User: The target is a BIG2 domain-containing protein from Sediminibacterium sp. KACHI17, and the chain used here may be only one domain of it.
Target sequence: MTAASLSVISCQKNESDTQKDDPTALKIEASKTTAKVGESVTIQVKNADADLVAVWNVTPASSATLSEKYSSNQKNTISFSAAGSYTVTADLKKVSCDTATVRALGMDSCLKMAALKYATSVKIEVGN
The binder is a 63-residue minibinder, and this is the first working design.
Starting binder sequence: NWEEEEEPEDPAARQQWLEVLMFYLRQFIKRLRREGASQRVIRMVRNKLRELEARYRRLMAAQ

Here is the predicted structure of the unmutated complex.
Amino acid sequence: MTAASLSVISCQKNESDTQKDDPTALKIEASKTTAKVGESVTIQVKNADADLVAVWNVTPASSATLSEKYSSNQKNTISFSAAGSYTVTADLKKVSCDTATVRALGMDSCLKMAALKYATSVKIEVGN
Amino acid sequence: NWEEEEEPEDPAARQQWLEVLMFYLRQFIKRLRREGASQRVIRMVRNKLRELEARYRRLMAAQ
């Protein structure tokens, strides 16, 4: 209960949300986290740099359908053919290349991909 | 927080790696056109996209 803790608390209305939400704040926001078989749920990565490519996965995969495997706008749609608990995951890829580097070093040196060390996920409960 | 990714040896992982890069390059070309980049730069990027598309077609034909 130090002043530093209270400093965190003084950001509490904003930073307790930030602390609970993680201030780097990568998350998936879903239009609903409880759905029925056959319903579409929209999902979106929040608080990531806009230039990252989202790579989407779902577990279990066999009864879920993602509209896109990848999205540059970090949005997607998912639907389910069976009841169950599903985890939707987004991995963020940084792919970069700029015109100065293309000119100076060519495409092989310019085009690089890196992945964020951790992914973000959201759980969706699906009933009949 | 970032880990560099090199081209994977596993075919399924390589498929995704190629798909992400091709997806990115298509978006990059659109941005370059909007920003009025030189035709030489756009051509260099398109040539790389064509190379990756050819590698992707060969990968998919082998599966």
The structures are computer predictions, and each change in binding is a model's score of a predicted interface, not a measurement. Take W2I/E3R/E5K/F28I first: three substitutions near the binder's N-terminus, at Trp2, Glu3 and Glu5, and one in helix 1, at Phe28. What happens?

Advisor: Computed binding goes down sharply, so the working design stays as it is. In that design, the binder's Trp2 lies across the target's Leu52, Lys94, Ala114, Ala115 and Leu116. Glu3 makes a backbone hydrogen bond with Ala115, Glu5 forms a salt bridge with Lys93, and Phe28 rests against Cys97 and Asp98. The model can't place the mutant with confidence, so its new contacts can't be read. One likely problem is E5K, which sets a positive charge where a negative one had been paired with Lys93. With four substitutions at once, though, the blame can't be assigned.

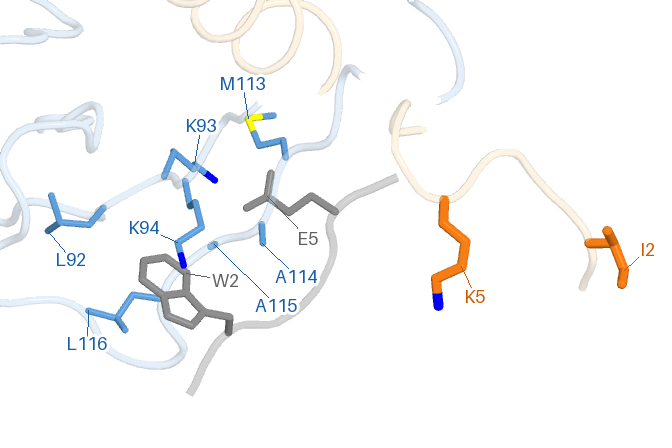
Close-up of W2I and E5K, laid onto the earlier design's pose, with old side chains in gray, new ones in orange, and target residues including Lys93, Lys94, Ala114 and Leu116 in blue. Only one of the repeated predictions is pictured each time, with dashes for its possible hydrogen bonds; the text goes by what most predictions agree on, which may be fewer bonds.

User: Next is W2M/F23T/Y24R/L25I. It changes Trp2 again, along with three neighbours in helix 1. Does a flexible Met do the job of Trp2 in that company?

Advisor: This mutant is also predicted to bind far worse, and it is dropped. In the working design, Phe23 sits against the target's Val53, Tyr70 and Ser71. Tyr24 touches Val95, Ser96 and Leu111, and its side chain hydrogen-bonds to the backbone of Cys97. Leu25 touches Leu111. The mutant gets no reliable placement, so none of these contacts can be followed. Thr23 is smaller and more polar than Phe, and Arg24 brings a charge to a largely nonpolar area, which may both hurt. The role of Met2 can't be separated out.

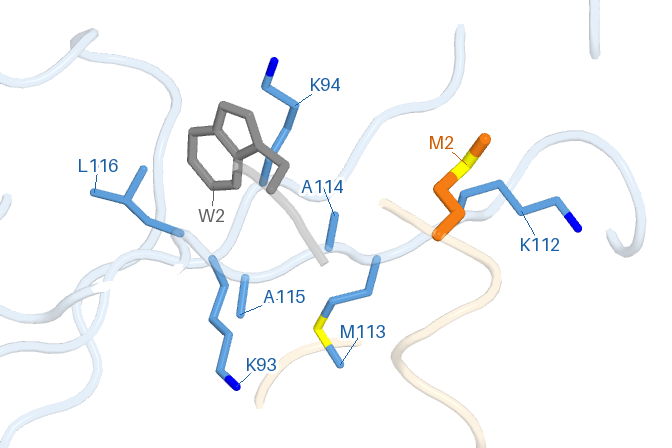
Close-up of W2M, laid onto the earlier design's pose, near the target's Lys94, Ala114, Ala115 and Leu116.

User: What about N1F/L25Y? One substitution is at the very first residue, the other at Leu25 in helix 1.

Advisor: Computed binding drops by a large margin, and the working design is unchanged. Asn1 pairs with the target's Lys117 through backbone atoms, while Leu25 uses its side chain against Leu111. Once more the model offers no trustworthy pose. Both new residues are bulky aromatics, and Tyr25 may be too large for the place Leu25 fills, but this pair alone can't show which substitution matters.

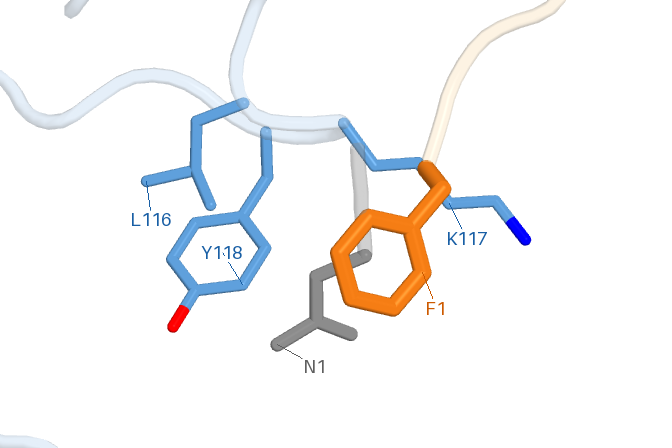
Close-up of N1F, laid onto the earlier design's pose, with the target's Leu116, Lys117 and Tyr118.

User: Now a single substitution, E3V, in the binder's first strand. It trades an acidic side chain for a small nonpolar one.

Advisor: Computed binding goes up by a large margin, and E3V joins the working design. The backbone hydrogen bond between residue 3 and the target's Ala115 is kept, and Val3 also gains contact with Lys117. That is a modest addition for so large a predicted gain, so the contacts explain it only in part. Since nothing else changes, the benefit does belong to this substitution.

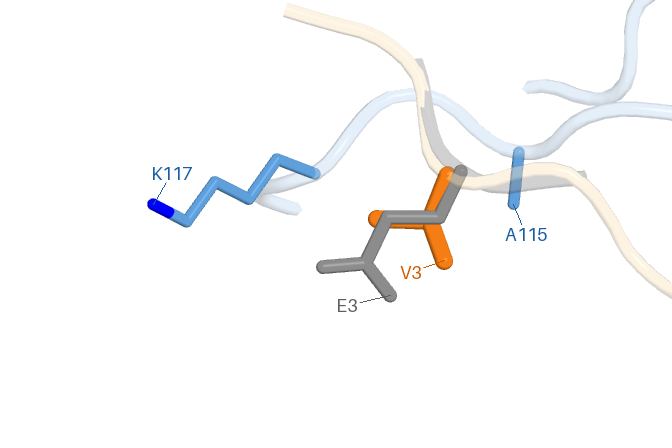
Close-up of E3V beside the target's Ala115 and Lys117.

User: With Val3 in place, try W2Y/E5M. Trp2 becomes a smaller aromatic with a hydroxyl, and Glu5 loses its charge.

Advisor: The mutant is predicted to improve binding, and both substitutions are carried forward. Tyr2 gains a hydrogen bond to the target's Asp49 and keeps Leu52, Lys94, Ala114 and Leu116, though it no longer touches Ala115. Met5 gives up the salt bridge with Lys93 but still lies against Lys93, Met113 and Ala115, adds Ala114, and keeps its backbone hydrogen bond with Met113. Perhaps the new polar contact and the wider nonpolar one outweigh the lost charge pair. The two substitutions arrive together, so their shares are unknown.

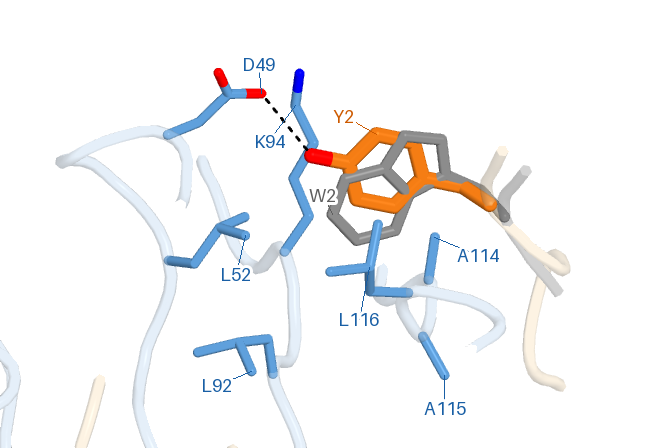
Close-up of W2Y near the target's Asp49, Leu52, Lys94, Ala114 and Leu116.

User: Then Q16E/F28W, both in helix 1. Residue 16 gains a negative charge and residue 28 a larger aromatic ring.

Advisor: Computed binding holds about level, so the mutant isn't adopted. Residue 16 has only slight contact with the target's Val55, Tyr70 and Lys93, whether it is Gln or Glu. Trp28 keeps Phe28's contacts with Cys97 and Asp98 and reaches Val102 and Met107 as well. Elsewhere, the salt bridge between the binder's Glu19 and the target's Lys69 disappears. That loss may offset what the larger ring gains, but the pair doesn't settle it.

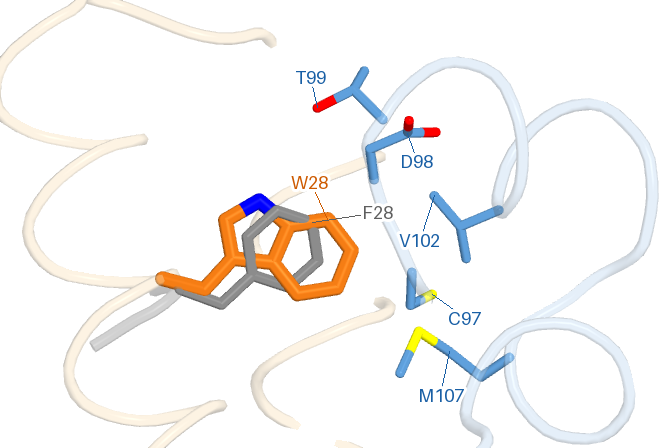
Close-up of F28W among the target's Cys97, Asp98, Val102 and Met107.

User: Go back to the first strand for Y2I alone. Does residue 2 need its ring and hydroxyl, or is a nonpolar side chain enough?

Advisor: Binding is predicted to be impaired, so Tyr2 stays. Ile2 still touches the target's Lys94, Ala114 and Leu116, but the hydrogen bond to Asp49 and the contact with Leu52 are gone. Ile is smaller and can't hydrogen-bond through its side chain, which probably accounts for the decline. Here the effect is isolated: at this position, the model prefers Tyr to Ile.

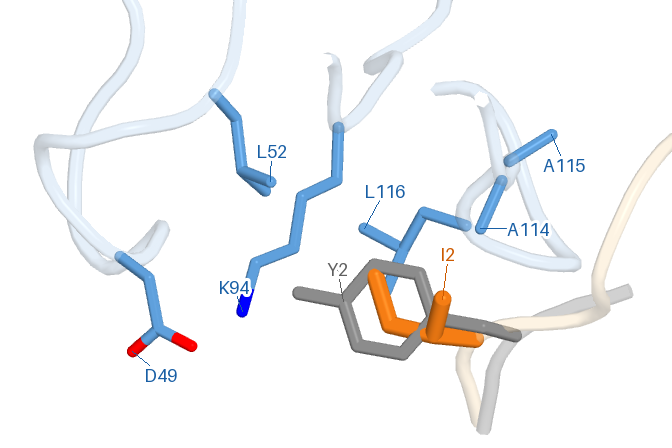
Close-up of Y2I with the target's Asp49, Leu52, Lys94, Ala114 and Leu116.

User: Consider F23Y/R40D/V45L/K48L. Phe23 is in helix 1, and the other three positions are in helix 2. Arg40 is close to the target's Arg103, so Asp there might look attractive.

Advisor: Even so, computed binding falls steeply, and the mutant is set aside. In the working design Phe23 contacts the target's Val53, Tyr70, Ser71 and Ser72. Val45 touches Met107, and Lys48 touches Met107 while forming a salt bridge with Asp108. K48L removes the charge needed for that bridge, a plausible cost. However, the predicted pose is too uncertain to compare contacts, and R40D is never seen on its own here, so its own effect stays open.

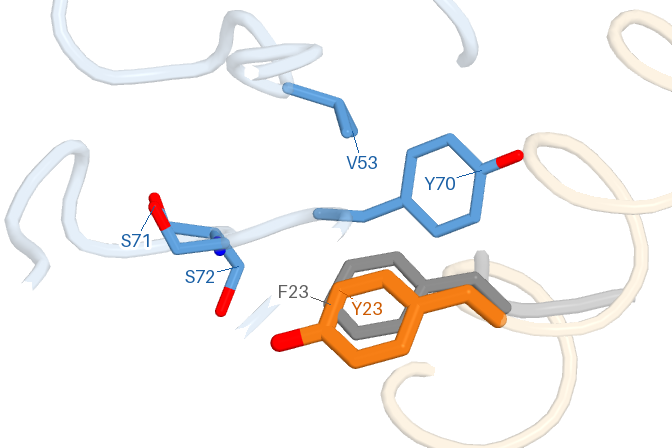
Close-up of F23Y, laid onto the earlier design's pose, near the target's Val53, Tyr70, Ser71 and Ser72.

User: Next, W17Y/Y24A/F28W/L59F. Three substitutions are in helix 1 and one is in helix 2. Trp28 returns in new company, and Tyr24 shrinks to Ala.

Advisor: Computed binding goes up, and all four become part of the working design. Tyr17 keeps Trp17's contact with the target's Met113. Ala24 retains only Val95, losing Ser96, Leu111 and the hydrogen bond to the backbone of Cys97. Trp28 holds Cys97 and Asp98 and adds Met107. Residue 59 has no steady target contact before or after. Elsewhere, the binder's Gln16 now rests against Tyr70 and Leu25 against Met107. The added nonpolar contact around Met107 may help make up for what Ala24 gives away, but no single substitution can claim the gain.

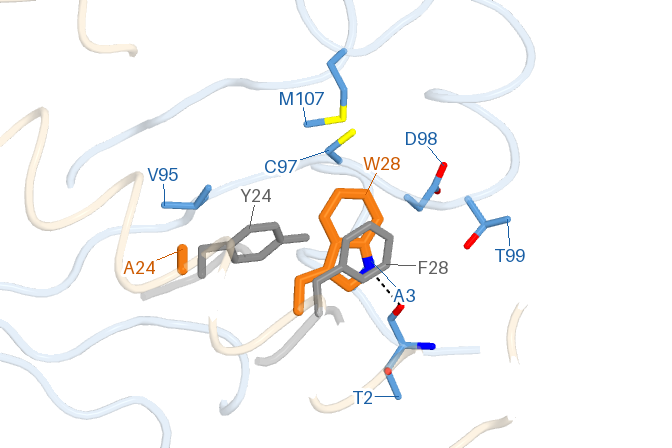
Close-up of Y24A and F28W with the target's Val95, Cys97, Asp98 and Met107.

User: Now N1R/V3Q at the N-terminal end. Arg1 could find an acidic partner, and Gln3 is polar but uncharged.

Advisor: The predicted change in binding is negligible, and the working design keeps Asn1 and Val3. Arg1 does form a salt bridge with the target's Asp49, and Gln3 touches Lys117. Both backbone hydrogen bonds, from residue 1 to Lys117 and from residue 3 to Ala115, survive. The extra contacts bring no clear computed benefit, and the contacts don't say why.

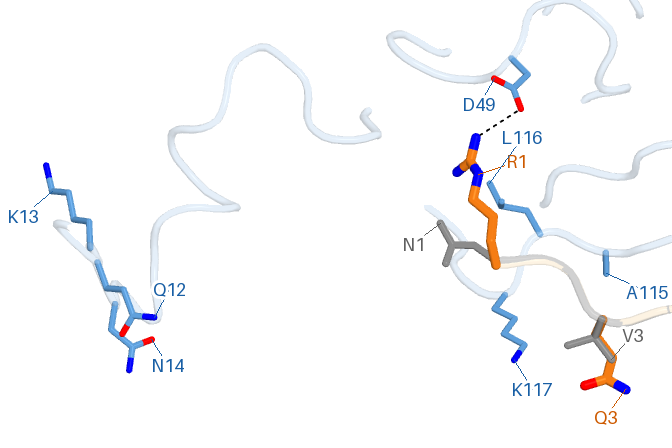
Close-up of N1R and V3Q near the target's Asp49, Ala115, Leu116 and Lys117.

User: What does E4L/F23K/L32F/K48R do? It touches the first strand and both helices.

Advisor: Binding is predicted to be strongly impaired, and nothing is carried forward. The binder also settles in a different pose. Leu4, replacing a Glu that only grazed the target's Lys112, Met113 and Ala114, now lies against Cys97, Asp98, Val102 and Met107. Lys23 has no steady contact, whereas Phe23 had met Val53, Tyr70, Ser71 and Ser72. Phe32 has slight contact with Lys112 where Leu32 had slight contact with Thr99. Arg48 swaps the salt bridge with Asp108 for one with Asp98, touches Ala100, hydrogen-bonds to Thr101, and loses Met107 and Leu111. A charged Lys is probably a poor stand-in for Phe23, but the shifted pose prevents any firm assignment.

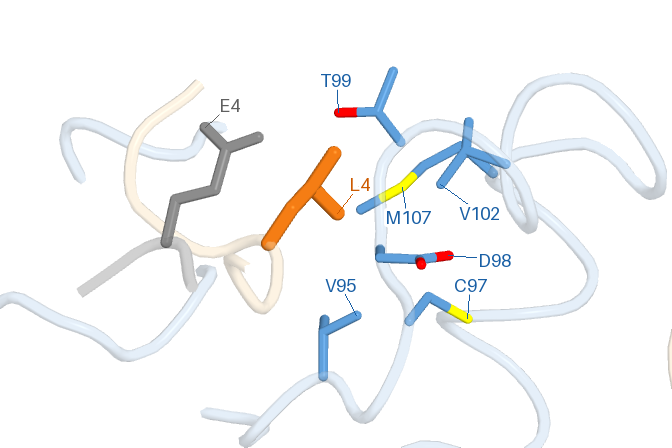
Close-up of E4L in the new pose, with the old binder laid onto it, near the target's Cys97, Asp98, Val102 and Met107.

User: Try trimming helix 1 with L21A/F23L. Both new side chains are nonpolar, but smaller.

Advisor: Computed binding goes down, so Leu21 and Phe23 remain. Ala21 keeps the target's Met113 but loses Val95 and Leu111, and Leu23 keeps Val53, Tyr70 and Ser72 but loses Ser71. There are gains elsewhere: the binder's Glu6 forms a salt bridge with Lys112, and Val20 reaches Val53 and Val55. Against that, Ala24 loses Val95 and Leu25 loses Met107, while Arg40 is no longer close to the like-charged Arg103. The smaller side chains probably fill the interface less well, though their separate costs are unknown.

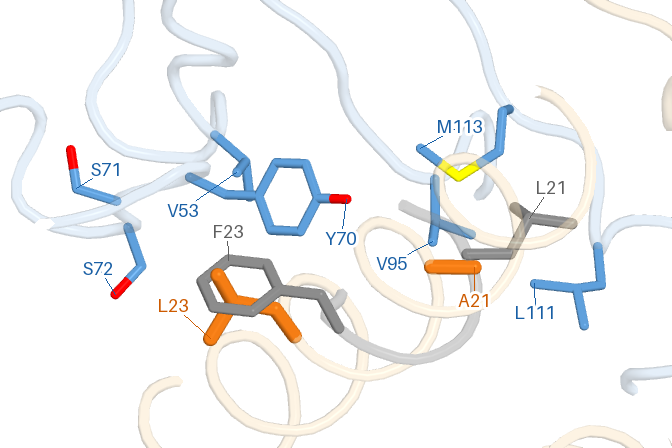
Close-up of L21A and F23L with the target's Val53, Tyr70, Ser71, Val95, Leu111 and Met113.

User: And Y17I by itself, in the same helix? It replaces an aromatic side chain with a branched nonpolar one.

Advisor: The mutant is predicted to bind worse, and Tyr17 is retained. Ile17 still touches the target's Met113, so the direct contact looks much the same. The listed losses are at neighbours: the binder's Met5 leaves Lys93, and Gln16 leaves Tyr70. The smaller residue may support those neighbours less well, but that is only an inference.

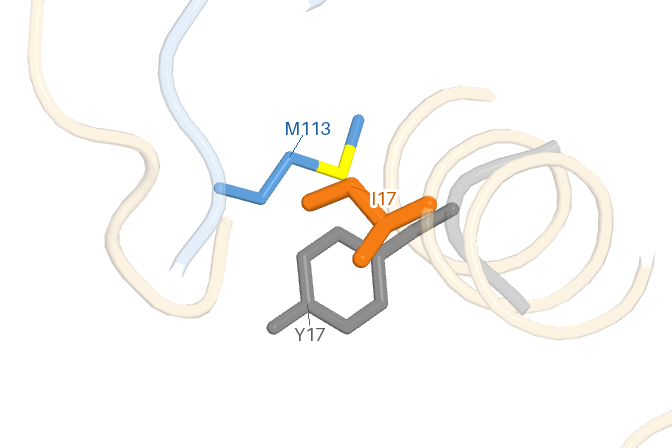
Close-up of Y17I beside the target's Met113.

User: L25Y came up earlier alongside N1F. What does it do alone, in the current working design?

Advisor: Computed binding drops heavily, so Leu25 stays. Tyr25 keeps the target's Leu111 but loses Met107. Around it, the binder's Leu21 loses Leu111, and Trp28 gains Leu111 but gives up Asp98. Arg40 also moves away from Arg103. A larger, more polar side chain seems to suit this nonpolar spot poorly, and here the penalty can be pinned on the one substitution.

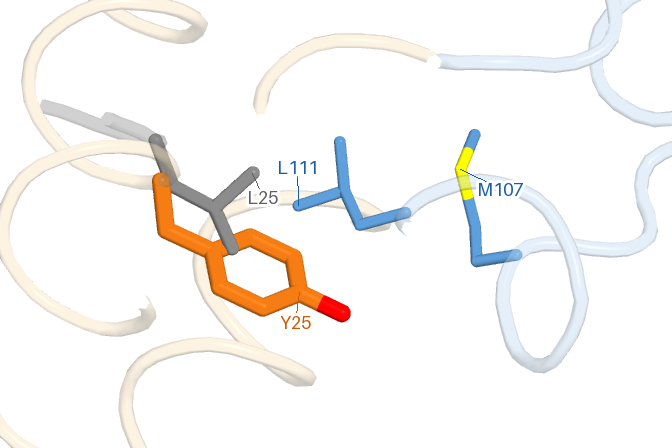
Close-up of L25Y with the target's Met107 and Leu111.

User: Now E4R/Y17I/F23L/Q27N. It reuses two substitutions already discussed, adds a positive charge in the first strand, and shortens Gln27 in helix 1.

Advisor: Binding is predicted to suffer badly, and the working design is unchanged. Arg4 only skims the target's Ser96, Lys112, Met113 and Ala114, and Ile17 now has just slight contact with Met113. Leu23 keeps Val53 and Tyr70 but loses both Ser71 and Ser72. Asn27's side chain hydrogen-bonds to the backbone of Asp51 and Ser72; it touches Asp51 but no longer rests against Ser72 as Gln27 did. Val20 gains Val53, Ala24 gains Lys94, and Arg31 forms a salt bridge with Asp51. Meanwhile Glu19 loses its salt bridge with Lys69, Val20 loses Met113, and Leu25 loses Met107. Less nonpolar contact around Met107 and Met113 is a reasonable suspect, but the individual effects are mixed together.

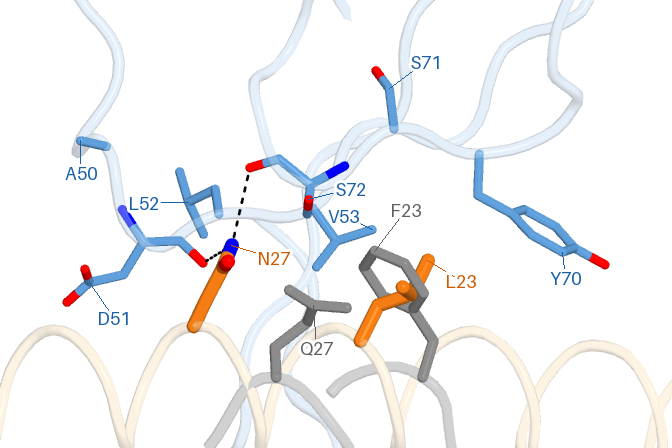
Close-up of F23L and Q27N near the target's Asp51, Val53, Tyr70, Ser71 and Ser72.

User: How about N1S/V20Y/E35W/M44L? It makes two helix 1 residues aromatic, with milder swaps at the N-terminus and in helix 2.

Advisor: Computed binding falls a long way, and the mutant is rejected. The working design has Val20 against the target's Tyr70, Lys93 and Met113, Glu35 against Thr2, Met44 against Val102, and Asn1 in its backbone hydrogen bond with Lys117. No dependable pose emerges for the mutant. Tyr20 may be too big for Val20's place, but the four changes can't be told apart.

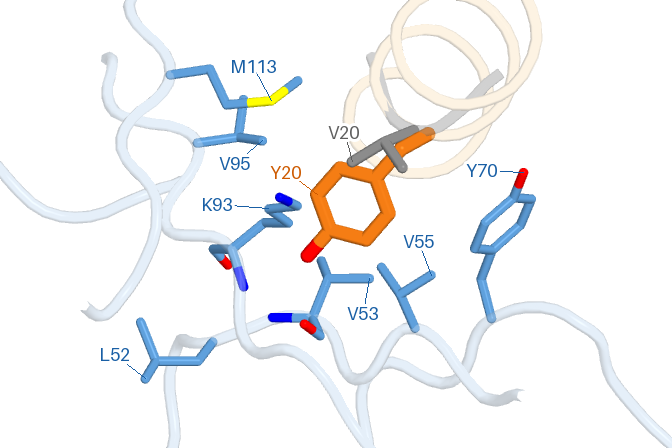
Close-up of V20Y, laid onto the earlier design's pose, near the target's Val53, Tyr70, Lys93 and Met113.

User: Consider Y2W/V3E/F23Q/W28K. The first two restore the original residues of the first strand, and the others make helix 1 more polar.

Advisor: The mutant is predicted to bind far worse, and it isn't kept. At stake are Tyr2's hydrogen bond to the target's Asp49, Phe23's contacts with Val53, Tyr70, Ser71 and Ser72, and Trp28's with Cys97, Asp98 and Met107. The model can't settle on a pose, so what replaces them is unknown. Gln23 and Lys28 both put polar groups where aromatics had been, a likely handicap, and V3E undoes a substitution that helped on its own.

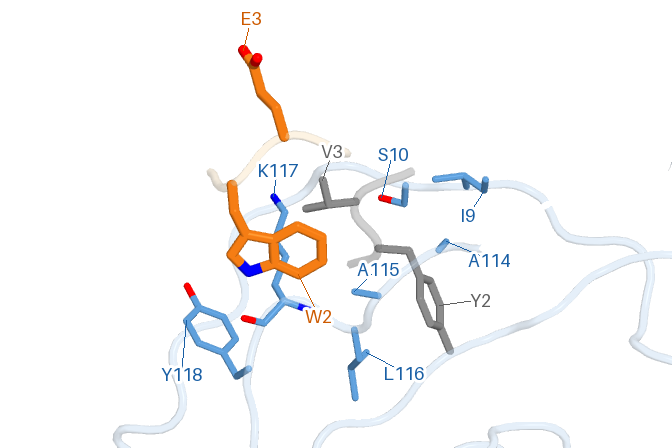
Close-up of Y2W and V3E, laid onto the earlier design's pose, near the target's Ala114, Ala115, Leu116 and Lys117.

User: Which design comes out best, and what does this target want from a binder?

Advisor: The best is the working design that took in E3V, then W2Y/E5M, then W17Y/Y24A/F28W/L59F. Its computed binding is far better than the start's, and its predicted interface is confident.
Final binder sequence: NYVEMEEPEDPAARQQYLEVLMFALRQWIKRLRREGASQRVIRMVRNKLRELEARYRRFMAAQ

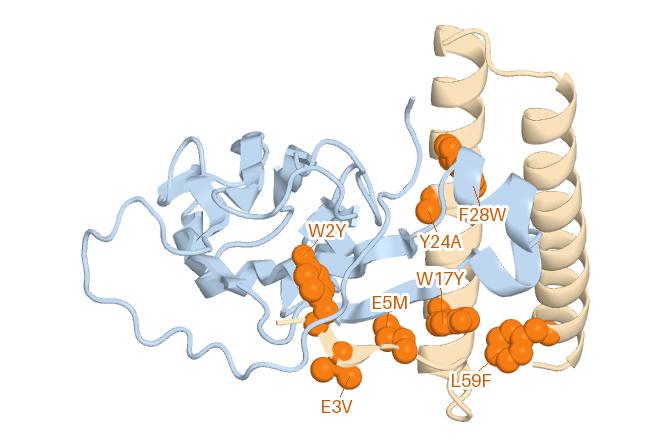
The whole final complex, with the target in pale blue, the binder in pale orange, and side chains that differ from the start as orange spheres.

User: And the lessons, position by position?

Advisor: In the first strand, the predictions favor Tyr2, which can reach Asp49 while covering Leu52, Lys94, Ala114 and Leu116; Ile alone is worse there. Position 3 favors an uncharged side chain: Val clearly beats Glu, and Gln, tested with N1R, holds level. Met5 suits the stretch from Lys93 to Ala115, though its gain came together with Tyr2's.

In helix 1, the model wants nonpolar side chains of the right size. Leu25 is the clearest case, since Tyr there is costly even alone. Leu21 and Phe23 look worth keeping, but their replacements were only tried in combinations. Tyr17 is better than Ile. A large aromatic at 28 fits beside Cys97, Asp98 and Met107; Trp was level in one combination and part of a gain in another, while Ile and Lys appeared only in losing ones. Ala24 is acceptable in the best design, but its own contribution is unknown.

Charge needs matching. Glu19 pairs with the target's Lys69, and Lys48 with Asp108; both replacements of Lys48 came in losing groups. It seems wise to avoid positive charges facing Lys93 or Lys112, and polar or charged replacements for Phe23 and Trp28. Two like-charge approaches remain, Arg40 near Arg103 and Glu51 near Asp108. Whether relieving them would help is still open.